# Substitutions in an antibody Fv against a Clostridiaceae copper ion binding protein

Target, the copper ion binding protein: MKKMIVIEGMSCNHCTGRVERALSELDGVVVESVSVDKKNAVIKLEKEIDESVIRQTVDDAGYDVMEIREI

Starting Fv: VH: QVELVQSGAEVKKPGESLKISCKGSGYTFTDSNIGWVRQAPGKGLEWMGIIRLKNGRIRYSPSFQGQVTISADKSISTAYLQWSSLKASDTAMYYCATAGRGPSYFAYWGQGTLVTVSS VL: DIALTQPASVSGSPGQSITISCTGTSSDIGPLDDVSWYQQHPGKAPKLMIYDDDERPSGVSNRFSGSKSGNTASLTISGLQAEDEADYYCSSYIYRLARLVFGGGTKLTVL

Computed backbone of the complex, before any changes:
Amino acid sequence: MKKMIVIEGMSCNHCTGRVERALSELDGVVVESVSVDKKNAVIKLEKEIDESVIRQTVDDAGYDVMEIREI
Amino acid sequence: QVELVQSGAEVKKPGESLKISCKGSGYTFTDSNIGWVRQAPGKGLEWMGIIRLKNGRIRYSPSFQGQVTISADKSISTAYLQWSSLKASDTAMYYCATAGRGPSYFAYWGQGTLVTVSS
Amino acid sequence: DIALTQPASVSGSPGQSITISCTGTSSDIGPLDDVSWYQQHPGKAPKLMIYDDDERPSGVSNRFSGSKSGNTASLTISGLQAEDEADYYCSSYIYRLARLVFGGGTKLTVL
């Protein structure tokens, strides 16, 4: 199952690296991409995860989740 | 330009309450994470916790969880550190600091607030 | 139990290079991540010298460089100068715990 996370506040490659590292610490999450230009991250879920955990993880890294959708 | 200005030095007795402040200026402050760092006299730096001003979310160091309260009022660009009952061991310099948006380093530091707790 | 270990003191002569180490002390830390280094002169607030393991903020001399391998980070100061005499702290951000940890600090003396 894949999810797209729409993220505001990423302005550089250091920002995408922080989001990627933060999301990669979540059990069962594989980060496929994080893009400044597209303002999103794409993740693959290998197990069920509460969306609130995803939101909190990105928020802890300093960025704003605007939307999470399945793709 | 980000600036962090802290409230003045405090001399207190054990058991008293205290709330110190850190006022930020600069257009990026509203998106900032503000960290609090303790430095006891002659000792090293200790991360106490961090607040994201935009939404008020807080993370505490385990050593300080339940010992202090971190808060903010984003309408006046101010973060706070608060004790309900001071101990002599709370004697220290307290810094606020930020890197703007990220929590992982501190590029800008307040001047510090010296808190002295003695009977 | 999360800690970063630094030597208590290091010393060097003007013009030499010195290195300050910062080592994680718990298996819970894993490889260090987002290492930063701070310089603190007596009576002053800390100053950021290195962030993101090896990046220098604008205005910081290229005599300061950071590196990291596994569970150990290093700050190297080349061309040592009298004004480099200060306390130096490392920090690391632990993404799994969403918290930052400082090292115990190192006093650098320039002889």
């Amino acid at each position: 199952m894949k999810k797209m996370i729409v993220i505001e506040g990423m302005s550089c490659n250091h920002c995408t690296g922080r989001v990627e590292r933060a999301l990669s610490e979540l059990d069962g999450v594989v980060v496929e991409s994080v893009s400044v230009d597209k303002k999103n991250a794409v993740i693959k879920l290998e197990k069920e995860i509460d969306e609130s955990v995803i939101r909190q993880t990105v928020d802890d890294a300093g960025y704003d989740v605007m939307e999470i959708r399945e793709i | 330009q980000v600036e962090l200005v802290q409230s003045g030095a405090e001399v207190k007795k054990p058991g008293e309450s205290l709330k110190i402040s850190c006022k930020g200026s600069g257009y990026t402050f509203t998106d900032s994470n503000i960290g609090w760092v303790r430095q006891a006299p002659g000792k090293g730096l200790e991360w106490m916790g961090i607040i994201r001003l935009k939404n008020g979310r807080i993370r505490y160091s385990p050593s300080f969880q339940g010992q202090v309260t971190i808060s903010a009022d984003k309408s006046i660009s101010t973060a706070y550190l608060q004790w309900s009952s001071l101990k002599a061991s709370d004697t220290a310099m307290y810094y606020c600091a930020t890197a703007g948006r990220g929590p992982s380093y501190f590029a800008y530091w307040g001047q510090g607030t010296l808190v002295t707790v003695s009977s | 139990d999360i800690a970063l270990t630094q030597p208590a003191s290091v010393s060097g002569s003007p013009g030499q290079s010195i290195t300050i180490s910062c080592t994680g002390t718990s298996s819970d830390i894993g490889p260090l991540d987002d290492v930063s280094w701070y310089q603190q002169h007596p009576g002053k607030a800390p100053k950021l010298m290195i962030y993101d393991d090896d990046e220098r903020p604008s205005g910081v001399s290229n005599r300061f460089s950071g590196s990291k391998s596994g569970n150990t980070a290093s700050l190297t100061i080349s061309g040592l100068q009298a004004e480099d005499e200060a306390d130096y702290y490392c920090s690391s951000y632990i993404y799994r715990l969403a918290r930052l940890v400082f090292g115990g600090g190192t006093k650098l003396t320039v002889l």

The site comprised a largely basic helical patch (His14, Arg18, Arg21, bordered by Ala22 and Glu25) and an acidic stretch from Gln56 to Asp64, with Glu8 and Gly9 nearby. All structures and binding effects were computed, not measured, and could be mistaken.

Binder residues are marked HC (heavy chain) or LC (light chain), and unmarked residues belong to the target. Numbering is sequential along each chain. Each mutant was compared with the parent sequence, the best design at that point, which was kept unless stated otherwise.

(1) HC Arg57Ser + LC Asp33Phe replaced an arginine that touched Gln56 and paired with Asp59 and Asp60, and an aspartate paired with Arg21. Carrying both, the binder was impaired in predicted binding. HC Ser57 hydrogen-bonded to Asp59 and LC Phe33 lay against Arg21, probably too little to repay the lost salt bridges.

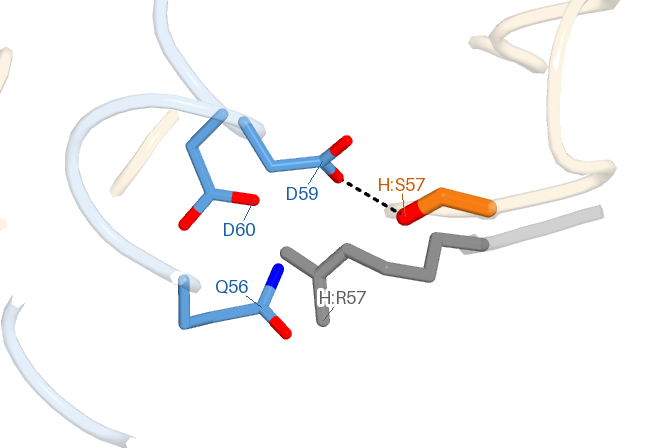
HC Arg57Ser near Gln56, Asp59 and Asp60, with the old side chain gray, the new orange and target residues blue. In every panel, a dashed line is a polar contact in that particular model; the text follows the consensus of the predictions, so the two can differ.

(2) HC Thr30Ser + HC Arg57Asn changed a residue without lasting target contact and the same arginine. Essentially no change in binding was predicted. HC Ser30 remained unengaged, while HC Asn57 hydrogen-bonded to Gln56, Asp59 and Asp60, suggesting that a neutral amide could stand in for the charge.

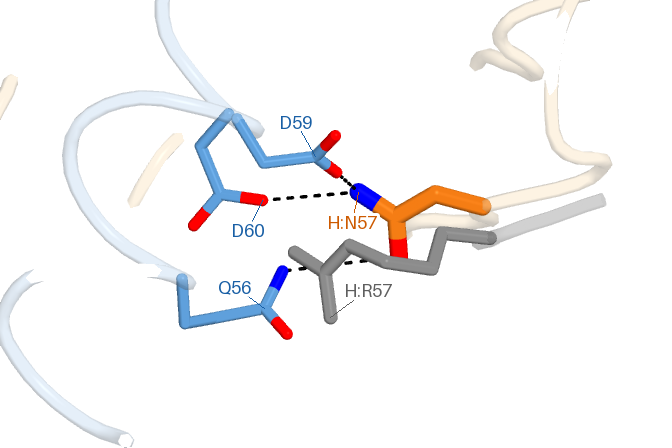
HC Arg57Asn near Gln56, Asp59 and Asp60.

(3) HC Ala99Ser + HC Arg101Pro altered a noncontacting alanine and a CDR-H3 arginine that touched Gly9 and Tyr63, bonded to the Gly62 backbone and paired with Asp64. The pair was a predicted loss for binding. HC Pro101 kept only the Tyr63 contact, and its lack of charge and hydrogen-bond donors was the likely cost.

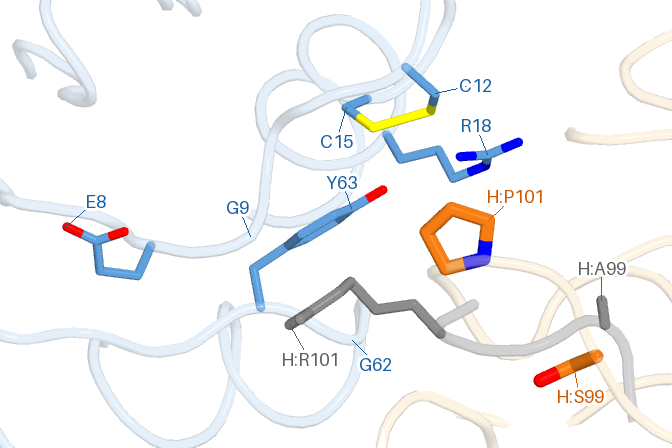
HC Ala99Ser + HC Arg101Pro near Gly9, Gly62 and Tyr63.

(4) HC Arg59Ser + LC Arg96His replaced one arginine paired with Asp60 and another resting against Glu25. With these in place, the modelled binder bound far worse. It could not be placed reliably on the target; removing positive charge beside two acidic residues may have been responsible.

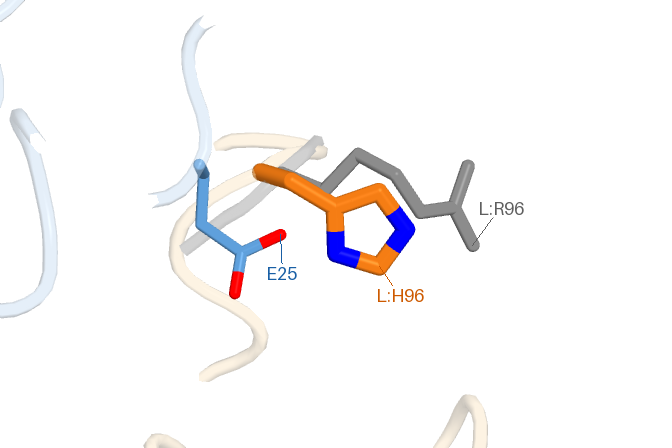
LC Arg96His near Glu25, overlaid on the parent's pose.

(5) HC Arg52Lys + LC Glu55Lys changed an arginine that bridged Asp59 and Asp64 and bonded to the Gly62 and Tyr63 backbone, and a glutamate touching His14. The mutant was expected to fall short of the parent sequence. HC Lys52 kept both salt bridges but lost Gly62, LC Lys55 left His14, and several other contacts lapsed. Lysine's single amine probably could not reproduce the broader guanidinium network.

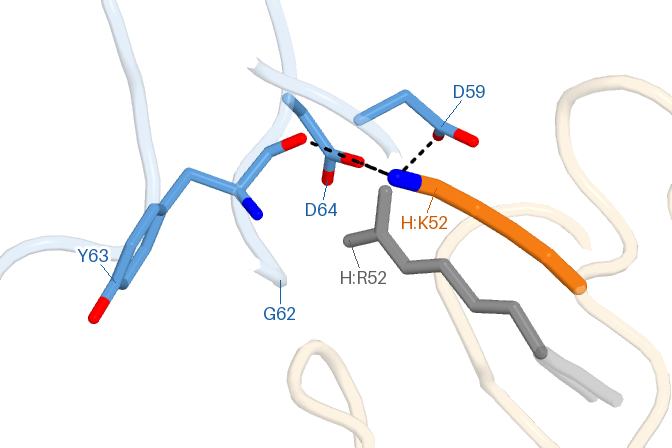
HC Arg52Lys near Asp59, Gly62, Tyr63 and Asp64.

(6) LC Asp52Arg + LC Glu55Gln + LC Tyr95Trp altered residues contacting, respectively, His14 and Arg18; His14; and Arg18, Arg21 and Ala22. Carrying all three, the binder was severely impaired in predicted binding. No dependable complex emerged. Repulsion between LC Arg52 and Arg18 was one plausible cause, and tryptophan's bulk another.

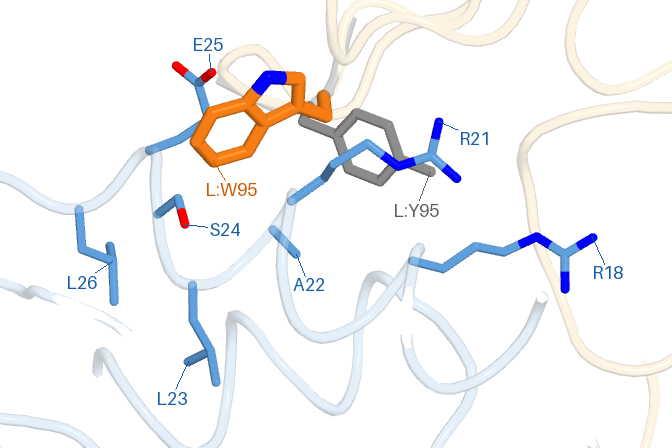
LC Tyr95Trp near Arg18, Arg21 and Ala22, overlaid on the parent's pose.

(7) HC Leu53Val + LC Asp33Tyr changed a noncontacting leucine and the aspartate paired with Arg21. Predicted binding increased, and this mutant became the parent sequence. LC Tyr33 both lay against Arg21 and hydrogen-bonded to it, a combination that may have outweighed the salt bridge. HC Val53 made no lasting contact, though an indirect contribution remained possible.

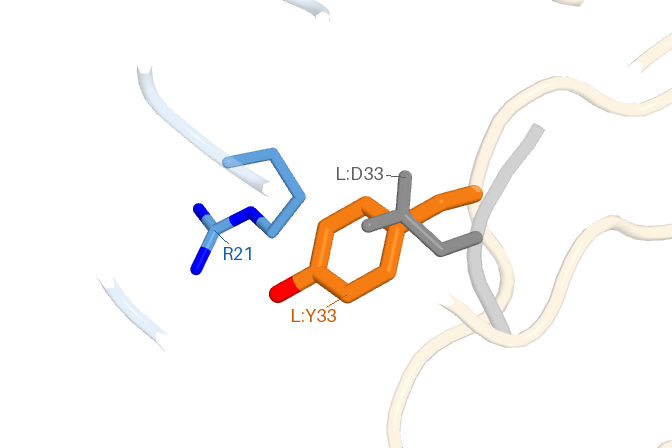
LC Asp33Tyr near Arg21.

(8) HC Tyr105Trp + LC Asp34Trp + LC Glu55His replaced a tyrosine grazing Arg18, an aspartate now paired with Arg18, and the glutamate beside His14. The set was a large predicted loss. The binding geometry was uncertain, but two indoles may have crowded Arg18 while depriving it of a countercharge.

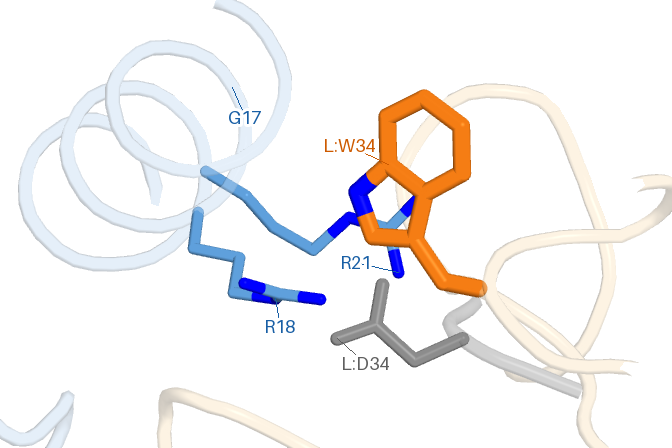
LC Asp34Trp near Gly17, Arg18 and Arg21.

(9) LC Tyr33Phe + LC Asp34Tyr removed the hydroxyl beside Arg21 and a salt bridge to Arg18. With both in place, the modelled binder bound about as well as before. LC Phe33 covered Gly17, Arg18 and Arg21, and LC Tyr34 met His14 and Arg18. This packing, with new hydrogen bonds such as HC Ser104 to Arg18, apparently compensated.

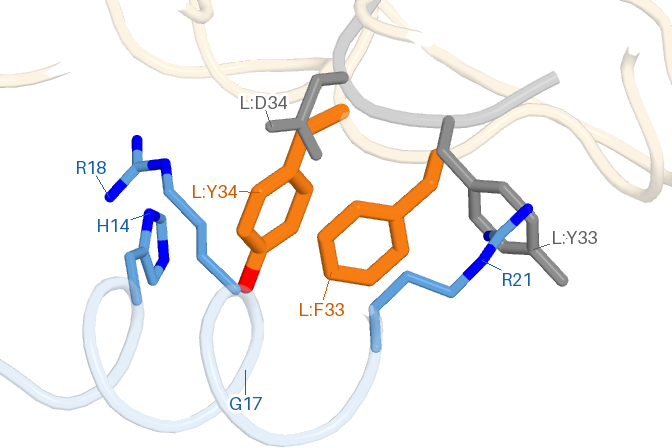
LC Tyr33Phe + LC Asp34Tyr near His14, Gly17, Arg18 and Arg21.

(10) HC Arg57Asn + HC Gly102Thr + LC Tyr33Asp changed an arginine contacting Gln56 and Asp60, a glycine grazing Ala61, and the tyrosine on Arg21. The mutant was expected to surpass the parent sequence and replaced it. HC Asn57 bonded to Gln56, Asp59 and Asp60, HC Thr102 touched and hydrogen-bonded to Arg18, and LC Asp33 paired with Arg21 again. Mutants 2 and 7 pointed toward the threonine, although its effect was not isolated.

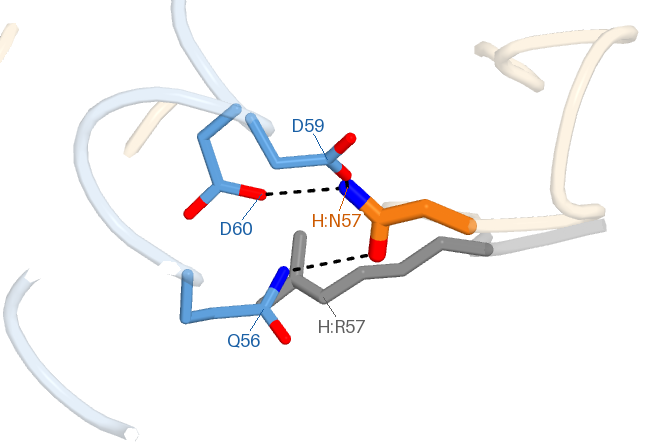
HC Arg57Asn near Gln56, Asp59 and Asp60.

(11) HC Asn57Thr + HC Thr102Asn exchanged the residues bonded to the acidic helix and to Arg18. Carrying this swap, the binder was impaired in predicted binding. HC Asn102 still engaged Arg18, but HC Thr57 only brushed Gln56, Asp59 and Asp60, and LC Asp52 lost its Arg18 salt bridge. Either loss could have contributed.

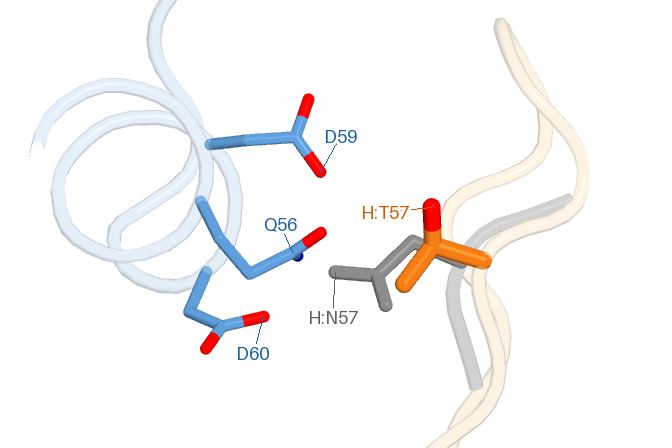
HC Asn57Thr near Gln56, Asp59 and Asp60.

(12) HC Asn33Ser + HC Asn57Ser + LC Asp33Tyr altered a marginal Gly62 contact, the bonds to the acidic helix and the Arg21 salt bridge. The computed change in binding was negligible. Neither serine engaged the target firmly, and LC Tyr33 lay against Arg21 without a hydrogen bond. Its packing may have offset the losses.

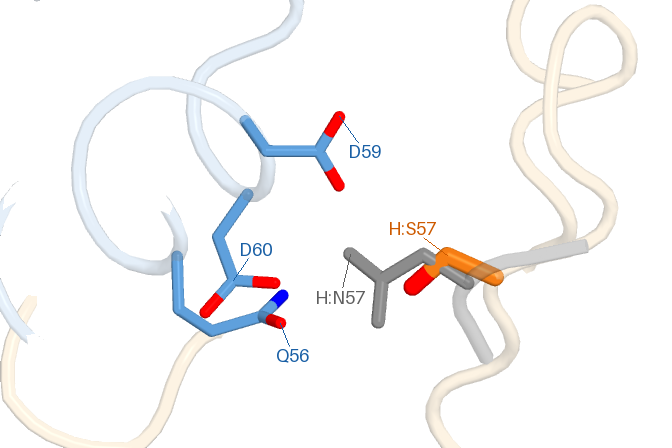
HC Asn57Ser near Gln56, Asp59 and Asp60.

(13) HC Arg52Gln + HC Arg59Tyr + LC Asp33Trp replaced the charged partners of Asp59 and Asp64, of Asp60, and of Arg21. The combination was a heavy predicted loss. No reliable binding mode was found, plausibly because two arginines facing the acidic stretch were neutralized together.

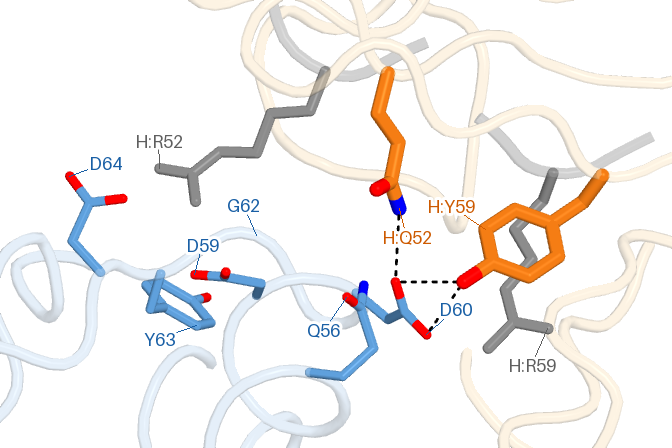
HC Arg52Gln + HC Arg59Tyr near Asp59, Asp60 and Asp64.

(14) HC Arg52Ile + HC Lys54Arg changed the arginine spanning Asp59 to Asp64 and a lysine paired with Asp64. With these in place, the modelled binder bound much worse. HC Ile52 merely touched Asp59, and HC Thr102 lost its Arg18 hydrogen bond. HC Arg54 bridged both aspartates, suggesting that nearby charge could not replace the backbone bonds and packing of HC Arg52.

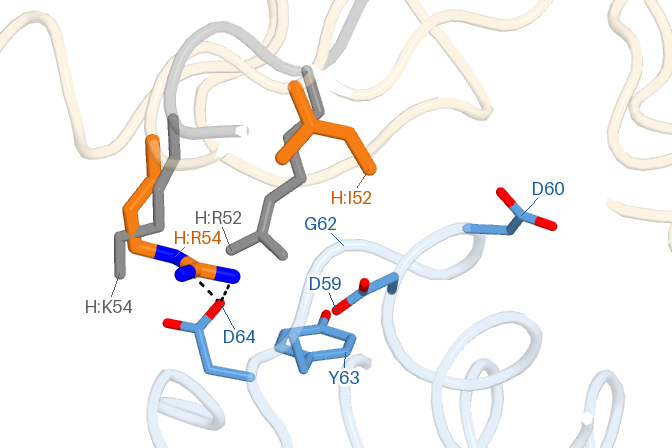
HC Arg52Ile + HC Lys54Arg near Asp59, Gly62, Tyr63 and Asp64.

(15) LC Asp33Tyr + LC Tyr51Glu changed the partner of Arg21 and a noncontacting framework residue. The mutant was expected to outperform the parent sequence and was carried forward. LC Tyr33 packed against and hydrogen-bonded to Arg21, as in mutant 7. LC Glu51 made no lasting contact, though its charge may have complemented the basic patch from a distance.

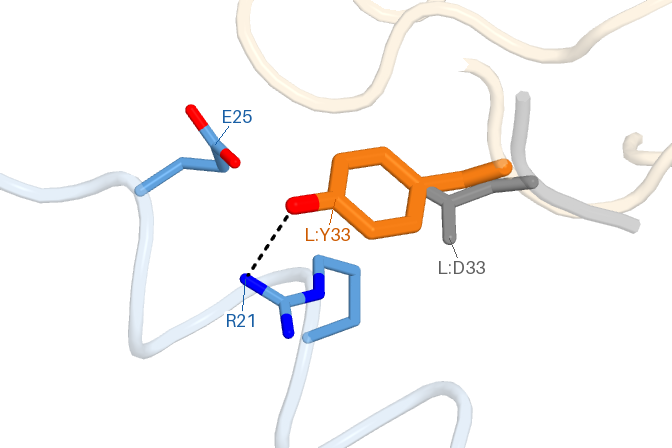
LC Asp33Tyr near Arg21 and Glu25.

(16) HC Lys54His + LC Tyr33Glu replaced the lysine paired with Asp64 and the tyrosine on Arg21. Carrying both, the binder was weakened in predicted binding. HC His54 scarcely reached Asp64, LC Glu33 sat near Glu25, and LC Asp34 switched from Arg18 to Arg21. The lost Asp64 salt bridge and repulsion between the glutamates were likely causes.

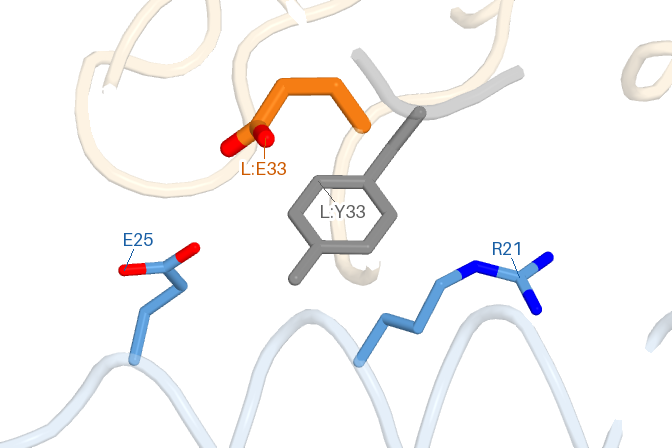
LC Tyr33Glu near Arg21 and Glu25.

(17) HC Asn33Asp + HC Arg52Trp changed the asparagine grazing Gly62 and the arginine bridging Asp59 and Asp64. Predicted binding decreased sharply. The complex could not be modelled with confidence; a bulky ring and an added negative charge probably suited the acidic stretch poorly.

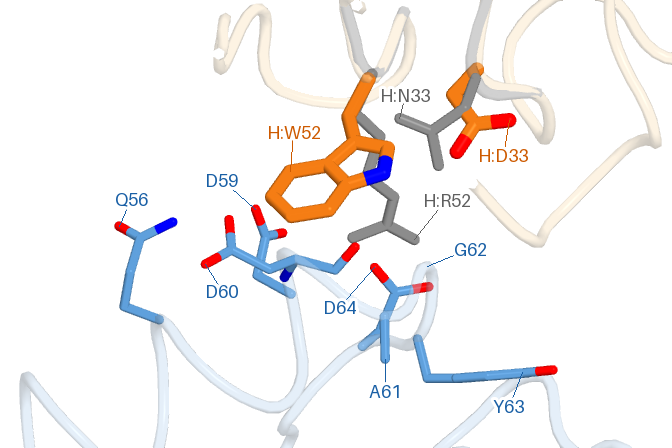
HC Asn33Asp + HC Arg52Trp near Asp59, Gly62 and Asp64, overlaid on the parent's pose.

The best design was mutant 15, with a confidently modelled interface and far better predicted binding than the start. It carried HC Leu53Val + HC Arg57Asn + HC Gly102Thr + LC Asp33Tyr + LC Tyr51Glu.

Final Fv: VH: QVELVQSGAEVKKPGESLKISCKGSGYTFTDSNIGWVRQAPGKGLEWMGIIRVKNGNIRYSPSFQGQVTISADKSISTAYLQWSSLKASDTAMYYCATAGRTPSYFAYWGQGTLVTVSS VL: DIALTQPASVSGSPGQSITISCTGTSSDIGPLYDVSWYQQHPGKAPKLMIEDDDERPSGVSNRFSGSKSGNTASLTISGLQAEDEADYYCSSYIYRLARLVFGGGTKLTVL

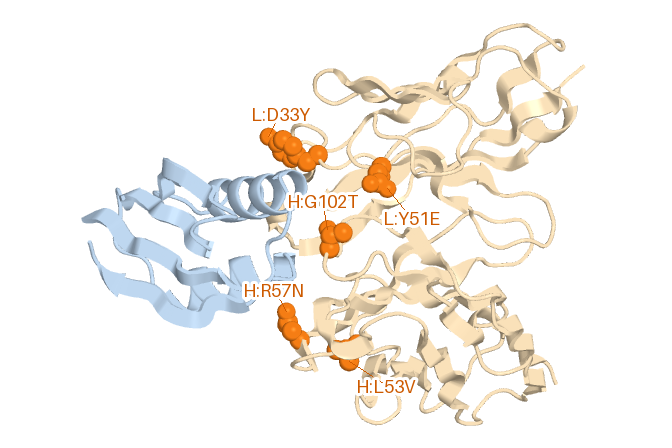
The final complex, with the target pale blue, the binder pale orange and side chains differing from the start as orange spheres.

Against the acidic stretch, the predictions favored long basic side chains: HC Arg52 and HC Arg101, which also bonded to the target backbone, with HC Lys54 and HC Arg59. A hydrogen-bonding asparagine sufficed at HC 57. Against the basic patch, they favored LC Asp52 and a small polar HC Thr102 at Arg18, and tyrosines at LC 33 and LC 95 along Arg21, while LC 34 accommodated aspartate or, alongside LC Phe33, tyrosine. Because substitutions always came in combination, these assignments remained inferences. The predictions disfavored mutants that replaced HC Arg52, even with lysine, removed its basic partners at HC 54, 59 or 101, brought like charges together, or introduced tryptophan at the interface.